Side-chain chemistry of a minibinder against a molybdenum cofactor oxidoreductase dimerisation domain

A surface of exposed aromatic rings and polar loops poses a double problem: a binder must shelter the nonpolar faces from water while replacing the hydrogen bonds that water supplied to their neighbours. Such a site was presented by a molybdenum cofactor oxidoreductase dimerisation domain-containing protein from Gammaproteobacteria, possibly represented here by a single domain.

Target sequence: MVNSLITSHVSGARLRRGERVELAGKAWDSGAGIEAVEVSADGGQSWRDATLQRDLGRFAWREFRFDLDTSRPGPLNVAVRARSRSGAKQPDKLTPNPSGYHDNIVQTVSLEVA

Starting minibinder, 66 residues: MLQKLQKELIKLFEKLDKKYPGQIAPVLDNIFKKAIKKVGHKVKMMPKSEKDAKAMIKIIKEEYGV

Co-folded model of the target and the binder:
């Protein structure tokens, strides 16, 4: 099972247009290790790689960071998904898993750029 | 009120990471399993209700002393 958690922001946070904002969080699995974390700012329509921080061990969580684009006002529908070196990945929130549904669904945070 | 509880939960997770360096994954797994038992349904690691957030905060404080 692979998991992720956004730690820098919670839903409902407001950002200033043009402000330098870094999204941060943690990912972990059952000990295979995190291979990648991807971030979407458009509700899962497109994904870019986050920057993974130093690997602290297979039972530690893996910190990730990603610069959010605040150049336009309006909603940012942020989602994160982690991929394990085992090949496991978090389910896409926009397309619910029809049979293997887990508590580890892709985490989302709704932000507003003013 | 939910946002305040979610921010508190993030702080508690970071305290747990300091208390159990390199071993946070099984600690989180235990907290998650206990939360499901307590509330009787699946709970995300970042809860979406005040009830679930309060339950998880209580488990962390009672079980791990942070």
């Amino acid at each position: 099972m692979v998991n992720s958690l956004i730690t820098s922001h919670v839903s409902g946070a407001r950002l200033r247009r043009g402000e330098r904002v870094e999204l941060a969080g943690k990912a972990w699995d059952s000990g295979a290790g995190i291979e990648a974390v991807e971030v979407s700012a458009d509700g899962g329509q497109s994904w870019r790689d986050a920057t993974l921080q130093r690997d602290l061990g297979r039972f530690a969580w893996r910190e990730f960071r990603f610069d959010l684009d605040t150049s336009r006002p309006g909603p940012l529908n942020v989602a994160v998904r982690a991929r394990s070196r085992s090949g496991a990945k978090q389910p896409d929130k926009l397309t619910p898993n029809p049979s293997g549904y887990h508590d580890n669904i892709v985490q989302t945070v709704s932000l507003e750029v003013a | 009120m939910l946002q305040k509880l979610q921010k508190e939960l993030i702080k508690l997770f970071e305290k747990l990471d300091k208390k159990y360096p390199g071993q946070i994954a099984p600690v989180l797994d235990n907290i998650f399993k206990k939360a499901i038992k307590k509330v009787g349904h699946k709970v995300k690691m970042m809860p979406k209700s005040e009830k679930d957030a309060k339950a998880m905060i209580k488990i962390i404080k009672e079980e791990y002393g942070v």

In the starting model, the binder's first helix ran past target Val10, Thr7, Leu5 and Trp61. Its second helix lay against target Phe59, Trp28 and Trp61, and a later loop reached target Asp103. Each mutant was made from, and compared with, the best design so far, called the parent sequence. The structures and binding effects are a model's presumably sensible estimates, and none was measured.

1. The edits A25T + L28A + K48M replaced binder Ala25, which lay against target Trp28 and Phe59, Leu28, which met target Trp28 and Trp61, and Lys48, which grazed target Thr108. The predicted effect was neutral, and the parent sequence was kept. Thr25 preserved the alanine's contacts, including a backbone hydrogen bond to target Phe59, whereas Ala28 scarcely reached the tryptophans and Met48 had no stable partner. Binder Asp17 gained a salt bridge to target Lys26, so losses and gains may have cancelled.

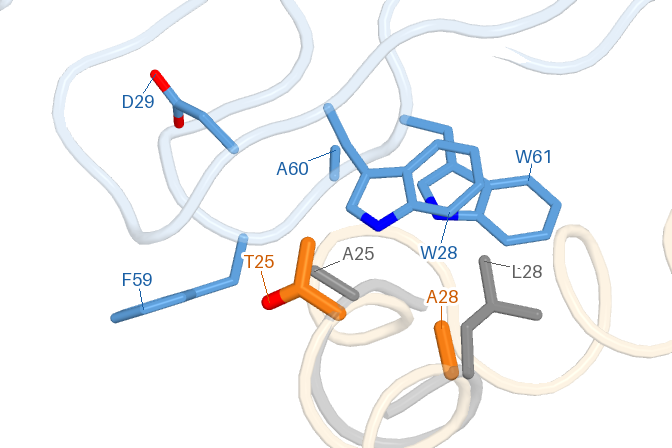
Binder edits A25T + L28A near target Trp28, Phe59 and Trp61, with old side chains gray, new ones orange and target residues blue. Here and below, any dashes link polar atoms that lie close in one sampled model; the text follows the consensus of the predictions, so the two can differ.

2. In E14L + K44W + M46H, binder Glu14 had been near target Thr7 and Trp61, Lys44 near target Asp103 and Ile105, and Met46 against target Leu5. By the model, the mutant was less likely to bind, and it was dropped. It could not be placed reliably on the target, so contacts offered no explanation.

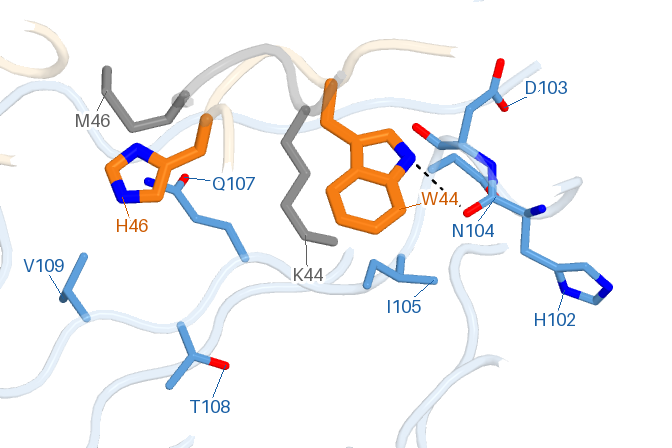
Binder edits K44W + M46H near target Asp103, Ile105 and Gln107.

3. H41K + K42N altered the binder loop, where His41 had no regular partner and Lys42 rested on target Asp103. The predicted effect was strongly positive, and the mutant became the parent sequence. Lys41 now lay against target Tyr101, Asn42 brushed target Leu94, and binder Asp29 gained a hydrogen bond to target Trp28. Lysine's methylene chain can cover an aromatic face while its charge stays in water, which may have helped, although neither edit was tested alone.

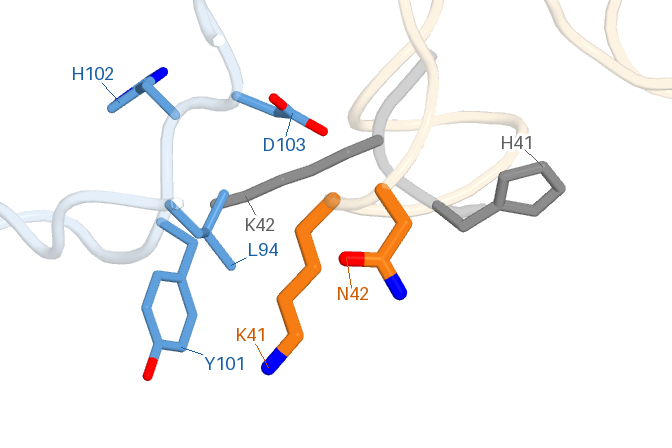
Binder edits H41K + K42N near target Leu94, Tyr101 and Asp103.

4. F13L + F32G removed binder Phe13, which spanned target Leu5 and Trp61, and Phe32, which leaned on target Asp103. The mutant was far less likely to bind, by the model, and was discarded. Leu13 reached only Trp61, Gly32 lost contact, and the hydrogen bonds from binder Asp17 to target Trp61 and binder Asp29 to target Trp28 disappeared. Leucine was perhaps too short to span the patch, and glycine may have loosened the second helix.

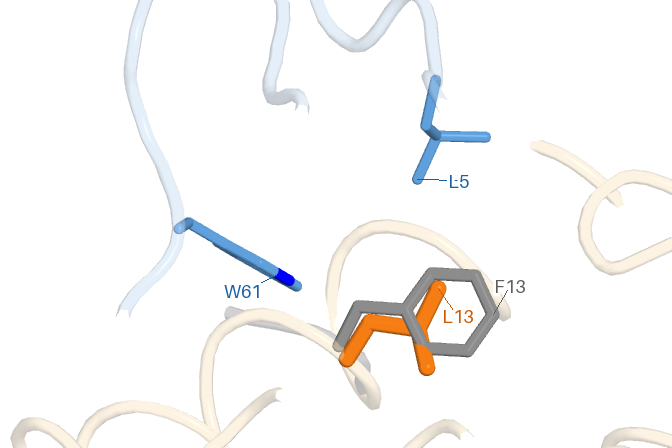
Binder edit F13L beside target Leu5 and Trp61.

5. I10N + M46W exchanged binder Ile10, which sat against target Thr7, and Met46, which met target Leu5. A large negative effect was predicted, and the parent sequence stood. The model found no dependable arrangement of the complex. A polar amide at position 10 or a rigid ring at 46 might have suited these contacts poorly, but this remained conjecture.

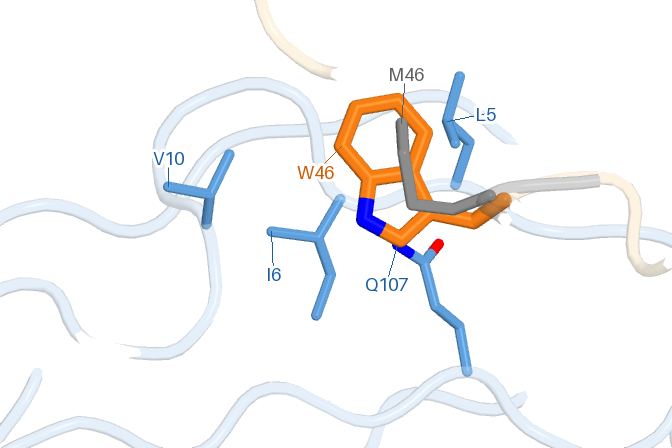
Binder edit M46W near target Leu5, Ile6 and Gln107.

6. Before G22K + Q23N + F32K, binder Gly22 formed a backbone hydrogen bond with target Ala60, Gln23 grazed target Phe59, and Phe32 contacted target Asp103. The model judged the mutant more likely to bind, and it became the parent sequence. Lys22 kept the backbone bond, Asn23 remained peripheral, and Lys32 hydrogen-bonded to target Asn3, although binder Lys41 drew away from target Tyr101. A flexible amine plausibly suited this polar patch better than a phenyl ring.

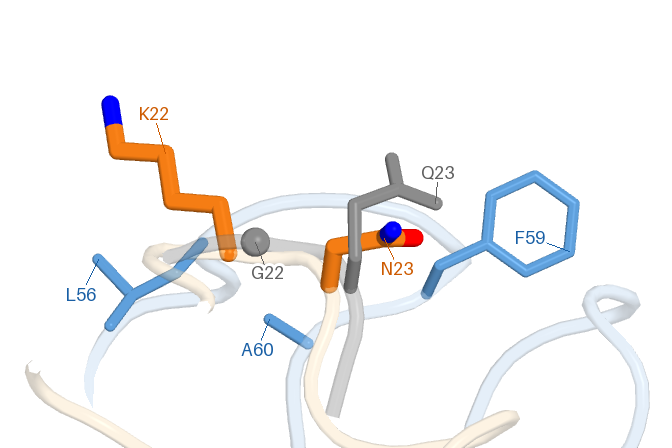
Binder edits G22K + Q23N near target Leu56, Phe59 and Ala60.

7. K7E + K44P replaced binder Lys7 and Lys44, which then lay against target Val10 and Ile105, respectively. The predicted effect was strongly negative, and neither edit was retained. Glu7 still met Val10, while Pro44 had no lasting contact. Proline may have constrained the loop, or the shift toward negative charge may have been unfavourable; the contacts did not distinguish these.

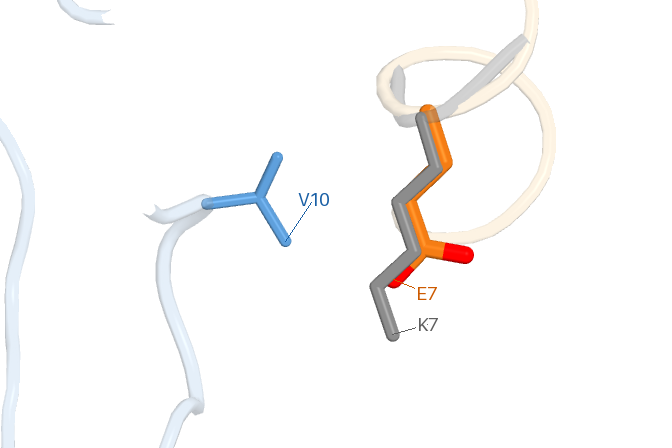
Binder edit K7E beside target Val10.

8. I24V + A25G shortened two binder residues whose backbones bonded to target Phe59; Ile24 also touched target Trp61, and Ala25 target Trp28 and Phe59. Binding became less likely, by the model, and the mutant was set aside. Both backbone bonds and the Trp61 contact survived, but Gly25 no longer covered the rings. Since threonine had been tolerated there, position 25 probably benefited from at least a small side chain, though Val24 may also have contributed.

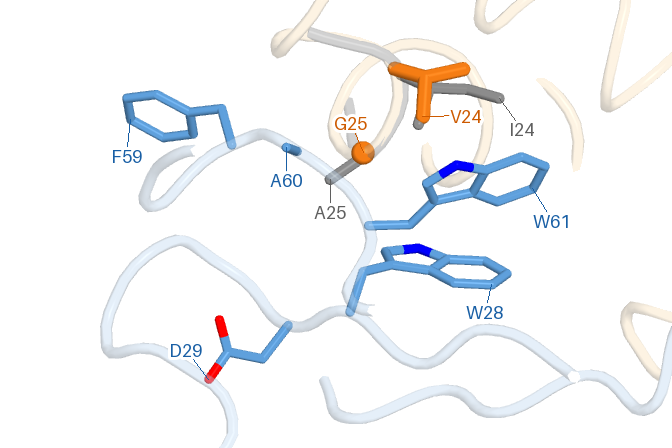
Binder edits I24V + A25G near target Trp28, Phe59 and Trp61.

9. E14R + P26N + K32E changed binder Glu14, at the fringe of target Thr7 and Trp61, Pro26, against target Phe59, and Lys32, bonded to target Asn3. The predicted effect was negative, leaving the parent sequence in place. Arg14 gained a hydrogen bond to Thr7 and Asn26 still met Phe59, but Glu32 only skimmed Asn3, and binder Lys22 lost its bond to target Ala60. A carboxylate cannot donate hydrogen bonds as lysine does, a possible source of the loss.

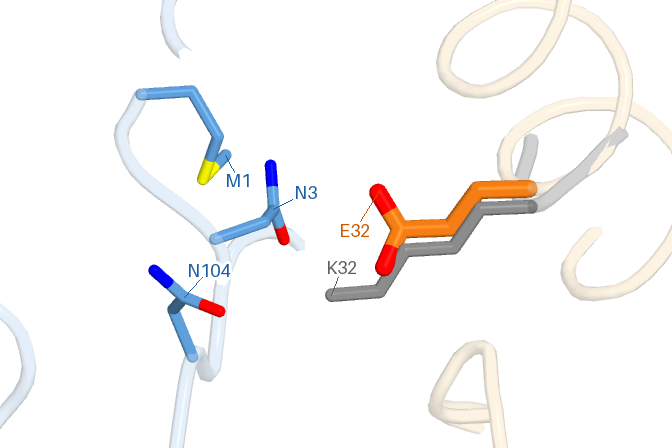
Binder edit K32E near target Asn3 and Asn104.

10. In M1Q + Q3A + V43L + K44G, binder Met1 and Val43 had been without stable partners, Gln3 had touched target Val10 and bonded to the Ser11 backbone, and Lys44 had met target Ile105. The predicted effect was positive, and this became the parent sequence. Gln1 stayed free, and the other new residues made only faint contacts, but binder Asn42 settled against target Tyr101 and binder Met46 against target Gln107. Glycine, unlike the tryptophan and proline tried at position 44, may have freed the loop to seat its neighbours.

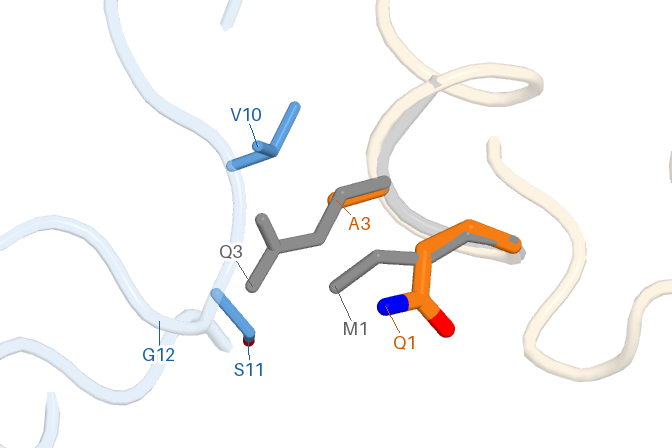
Binder edits M1Q + Q3A near target Val10, Ser11 and Gly12.

11. L28R + L43F replaced binder Leu28, against target Trp28 and Trp61, and Leu43, marginally touching target Ile105. The model made this mutant much less likely to bind, and it was dropped. Arg28 still met both tryptophans and Phe43 brushed target His102 and Asp103, but binder Lys22, Pro26 and Asp29 lost their respective contacts with target Ala60, Phe59 and Trp28. Alanine had been tolerated at position 28, so added bulk or charge seemed a likelier cause than the absence of leucine.

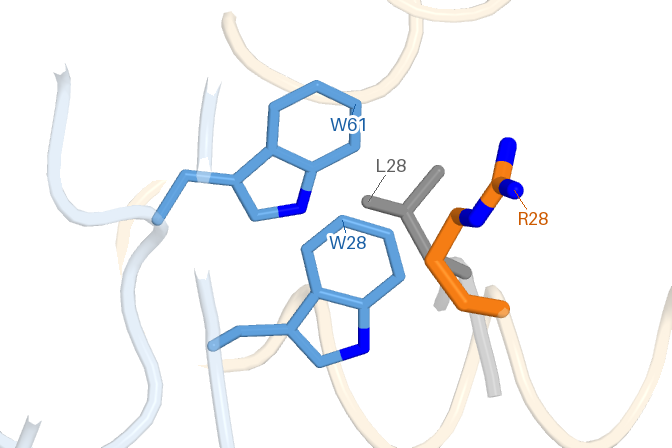
Binder edit L28R beside target Trp28 and Trp61.

12. I24A + I36L altered binder Ile24, which engaged target Trp61 and the Phe59 backbone, and Ile36, which had no consistent target contact. The predicted effect was heavily negative, and the edits were not kept. Ala24 retained both contacts and Leu36 made none, yet binder Asp17 and Lys22 lost their bonds to target Trp61 and Ala60, and binder Pro26 left target Phe59. Together with the valine mutant, this suggested that isoleucine's bulk supported the surrounding interface.

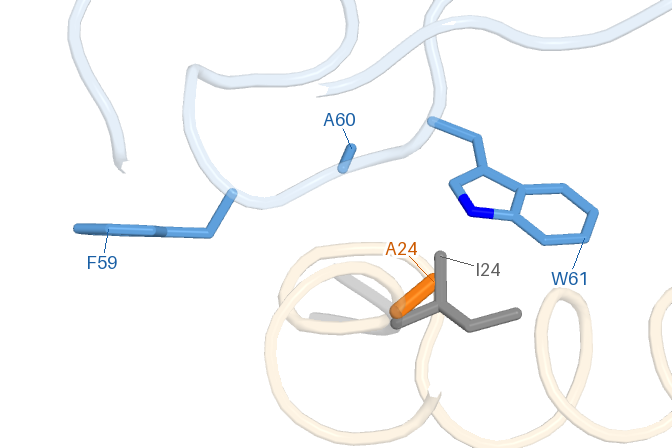
Binder edit I24A near target Phe59, Ala60 and Trp61.

13. K22N + D29R + K41A exchanged binder Lys22, bonded to the target Ala60 backbone, Asp29, bonded to target Trp28, and Lys41, just reaching target Tyr101. Binding was far less likely, by the model, and the parent sequence remained. Asn22 kept its bond, but Arg29 and Ala41 lost contact, and binder Asp17 no longer bonded to target Trp61. An indole NH needs an acceptor, which aspartate supplies and the arginine side chain does not, so position 29 was a plausible cause.

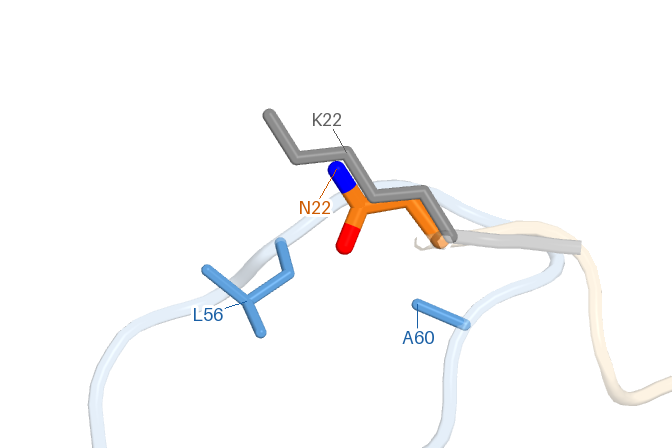
Binder edit K22N near target Leu56 and Ala60.

14. I10S + K32S + N42H involved binder Ile10, against target Thr7, Lys32, by now bonded to target Asn3 and Asn104, and Asn42, which met target Tyr101 and Ile105 and bonded to the Asp103 backbone. A large negative effect was predicted, and the mutant was discarded. Ser10 lost contact, Ser32 merely grazed Asp103, and His42 lay against target Tyr101, His102 and Asp103 without the hydrogen bond. Both tryptophan hydrogen bonds also vanished. The serines were probably too short, and new bonds from binder Lys48 to target Thr108 did not compensate.

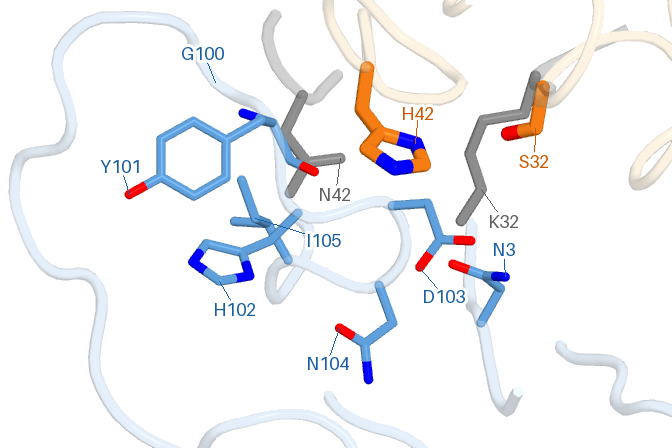
Binder edits K32S + N42H near target Asn3, Tyr101, Asp103 and Asn104.

15. Before A3N + E14V + K22M + P26V, binder Ala3 skimmed target Val10 and Ser11, Glu14 skimmed target Thr7 and Trp61, Lys22 bonded to target Ala60, and Pro26 met target Phe59. The mutant was much less likely to bind, by the model, and was not adopted. Binder Asn3 reached Val10, Val14 stayed marginal and Val26 kept Phe59, but Met22 lost the backbone bond. The hydrogen bonds of binder Asp17, Asp29 and Lys32 to target Trp61, Trp28 and Asn3 also went, suggesting a shift that no single edit explained.

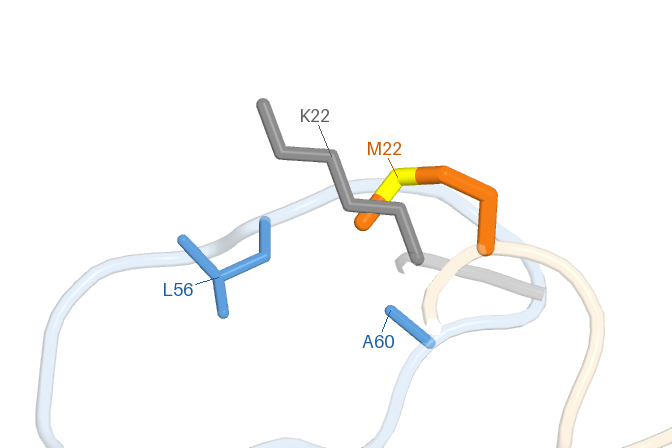
Binder edit K22M near target Leu56 and Ala60.

16. Q6F + I10V + P26F + L43V replaced binder Gln6, Ile10 and Pro26, against target Val10, Thr7 and Phe59, respectively, and Leu43, near target Ile105. The predicted effect was strongly negative, and the parent sequence was retained. The first three positions kept their partners and Val43 grazed target Asp103, but the hydrogen bonds to target Trp28, Ala60 and Trp61 were lost. The larger rings or shorter aliphatic chains may have disturbed the fit on which those bonds depended.

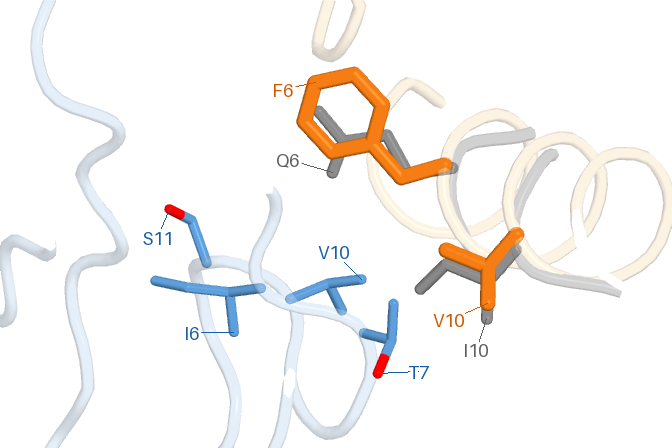
Binder edits Q6F + I10V near target Thr7, Val10 and Ser11.

17. K22I + D29Y + K41V + M46A changed binder Lys22 and Asp29, bonded to target Ala60 and Trp28, Lys41, near target Tyr101, and Met46, against target Leu5 and Gln107. By the model, binding was far less likely, and the mutant was dropped. Ile22 kept the backbone bond, but Tyr29 and Val41 lost contact, Ala46 reached only Gln107, and binder Asp17 lost its bond to target Trp61. Losing the acceptor at 29 and the reach at 46 probably outweighed the new contacts of binder Lys32 and Asn42 with target Asp103.

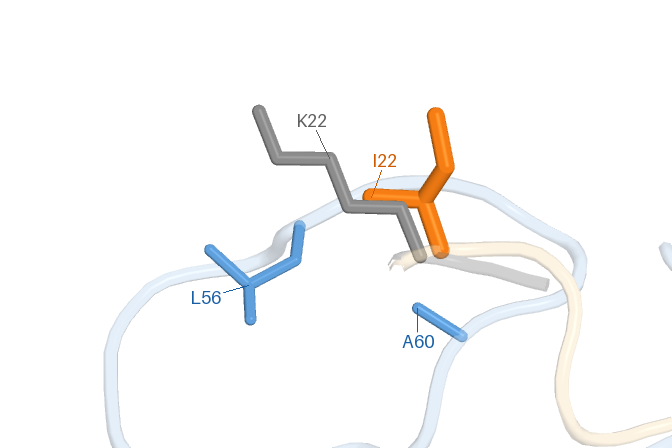
Binder edit K22I near target Leu56 and Ala60.

The best design overall was mutant 10, carrying M1Q + Q3A + G22K + Q23N + F32K + H41K + K42N + V43L + K44G. By the model, it was far more likely to bind than the starting design, and its interface was predicted with confidence.

Final sequence: QLAKLQKELIKLFEKLDKKYPKNIAPVLDNIKKKAIKKVGKNLGMMPKSEKDAKAMIKIIKEEYGV

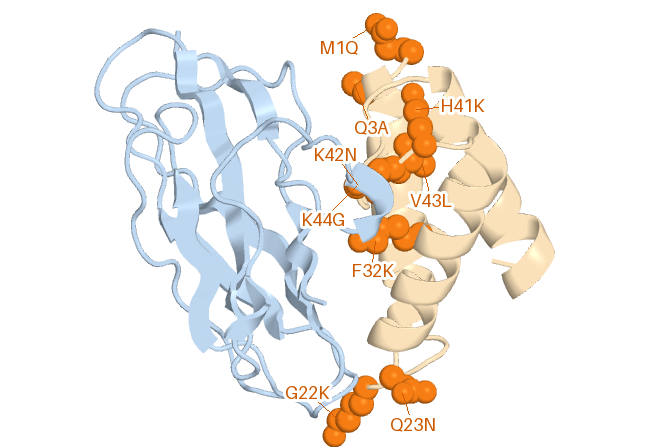
The final complex, with the target pale blue, the binder pale orange and side chains that differ from the start as orange spheres.

The predictions favoured nonpolar cover of target Leu5, Thr7, Trp28, Phe59 and Trp61, supplied on the binder by isoleucines at 10 and 24, an aromatic ring at 13, a small side chain at 25, proline at 26, an uncharged residue at 28 and a flexible methionine at 46. Around this patch they favoured acceptors at binder positions 17 and 29 for the target tryptophans, and backbone bonds from positions 22, 24 and 25 to target Ala60 and Phe59. The target's polar edge, including Asn3, Tyr101, Asp103 and Asn104, appeared to suit a long donor at binder position 32, lysine at 41, asparagine at 42 and glycine at 44. Because edits always came in groups, these preferences remained inferences. The predictions argued against shrinking binder positions 10, 13 or 24, placing arginine at 28 or proline at 44, and replacing Asp29 or Lys32; every mutant seen to lose the bond from binder Asp17 to target Trp61 was predicted to be far less likely to bind.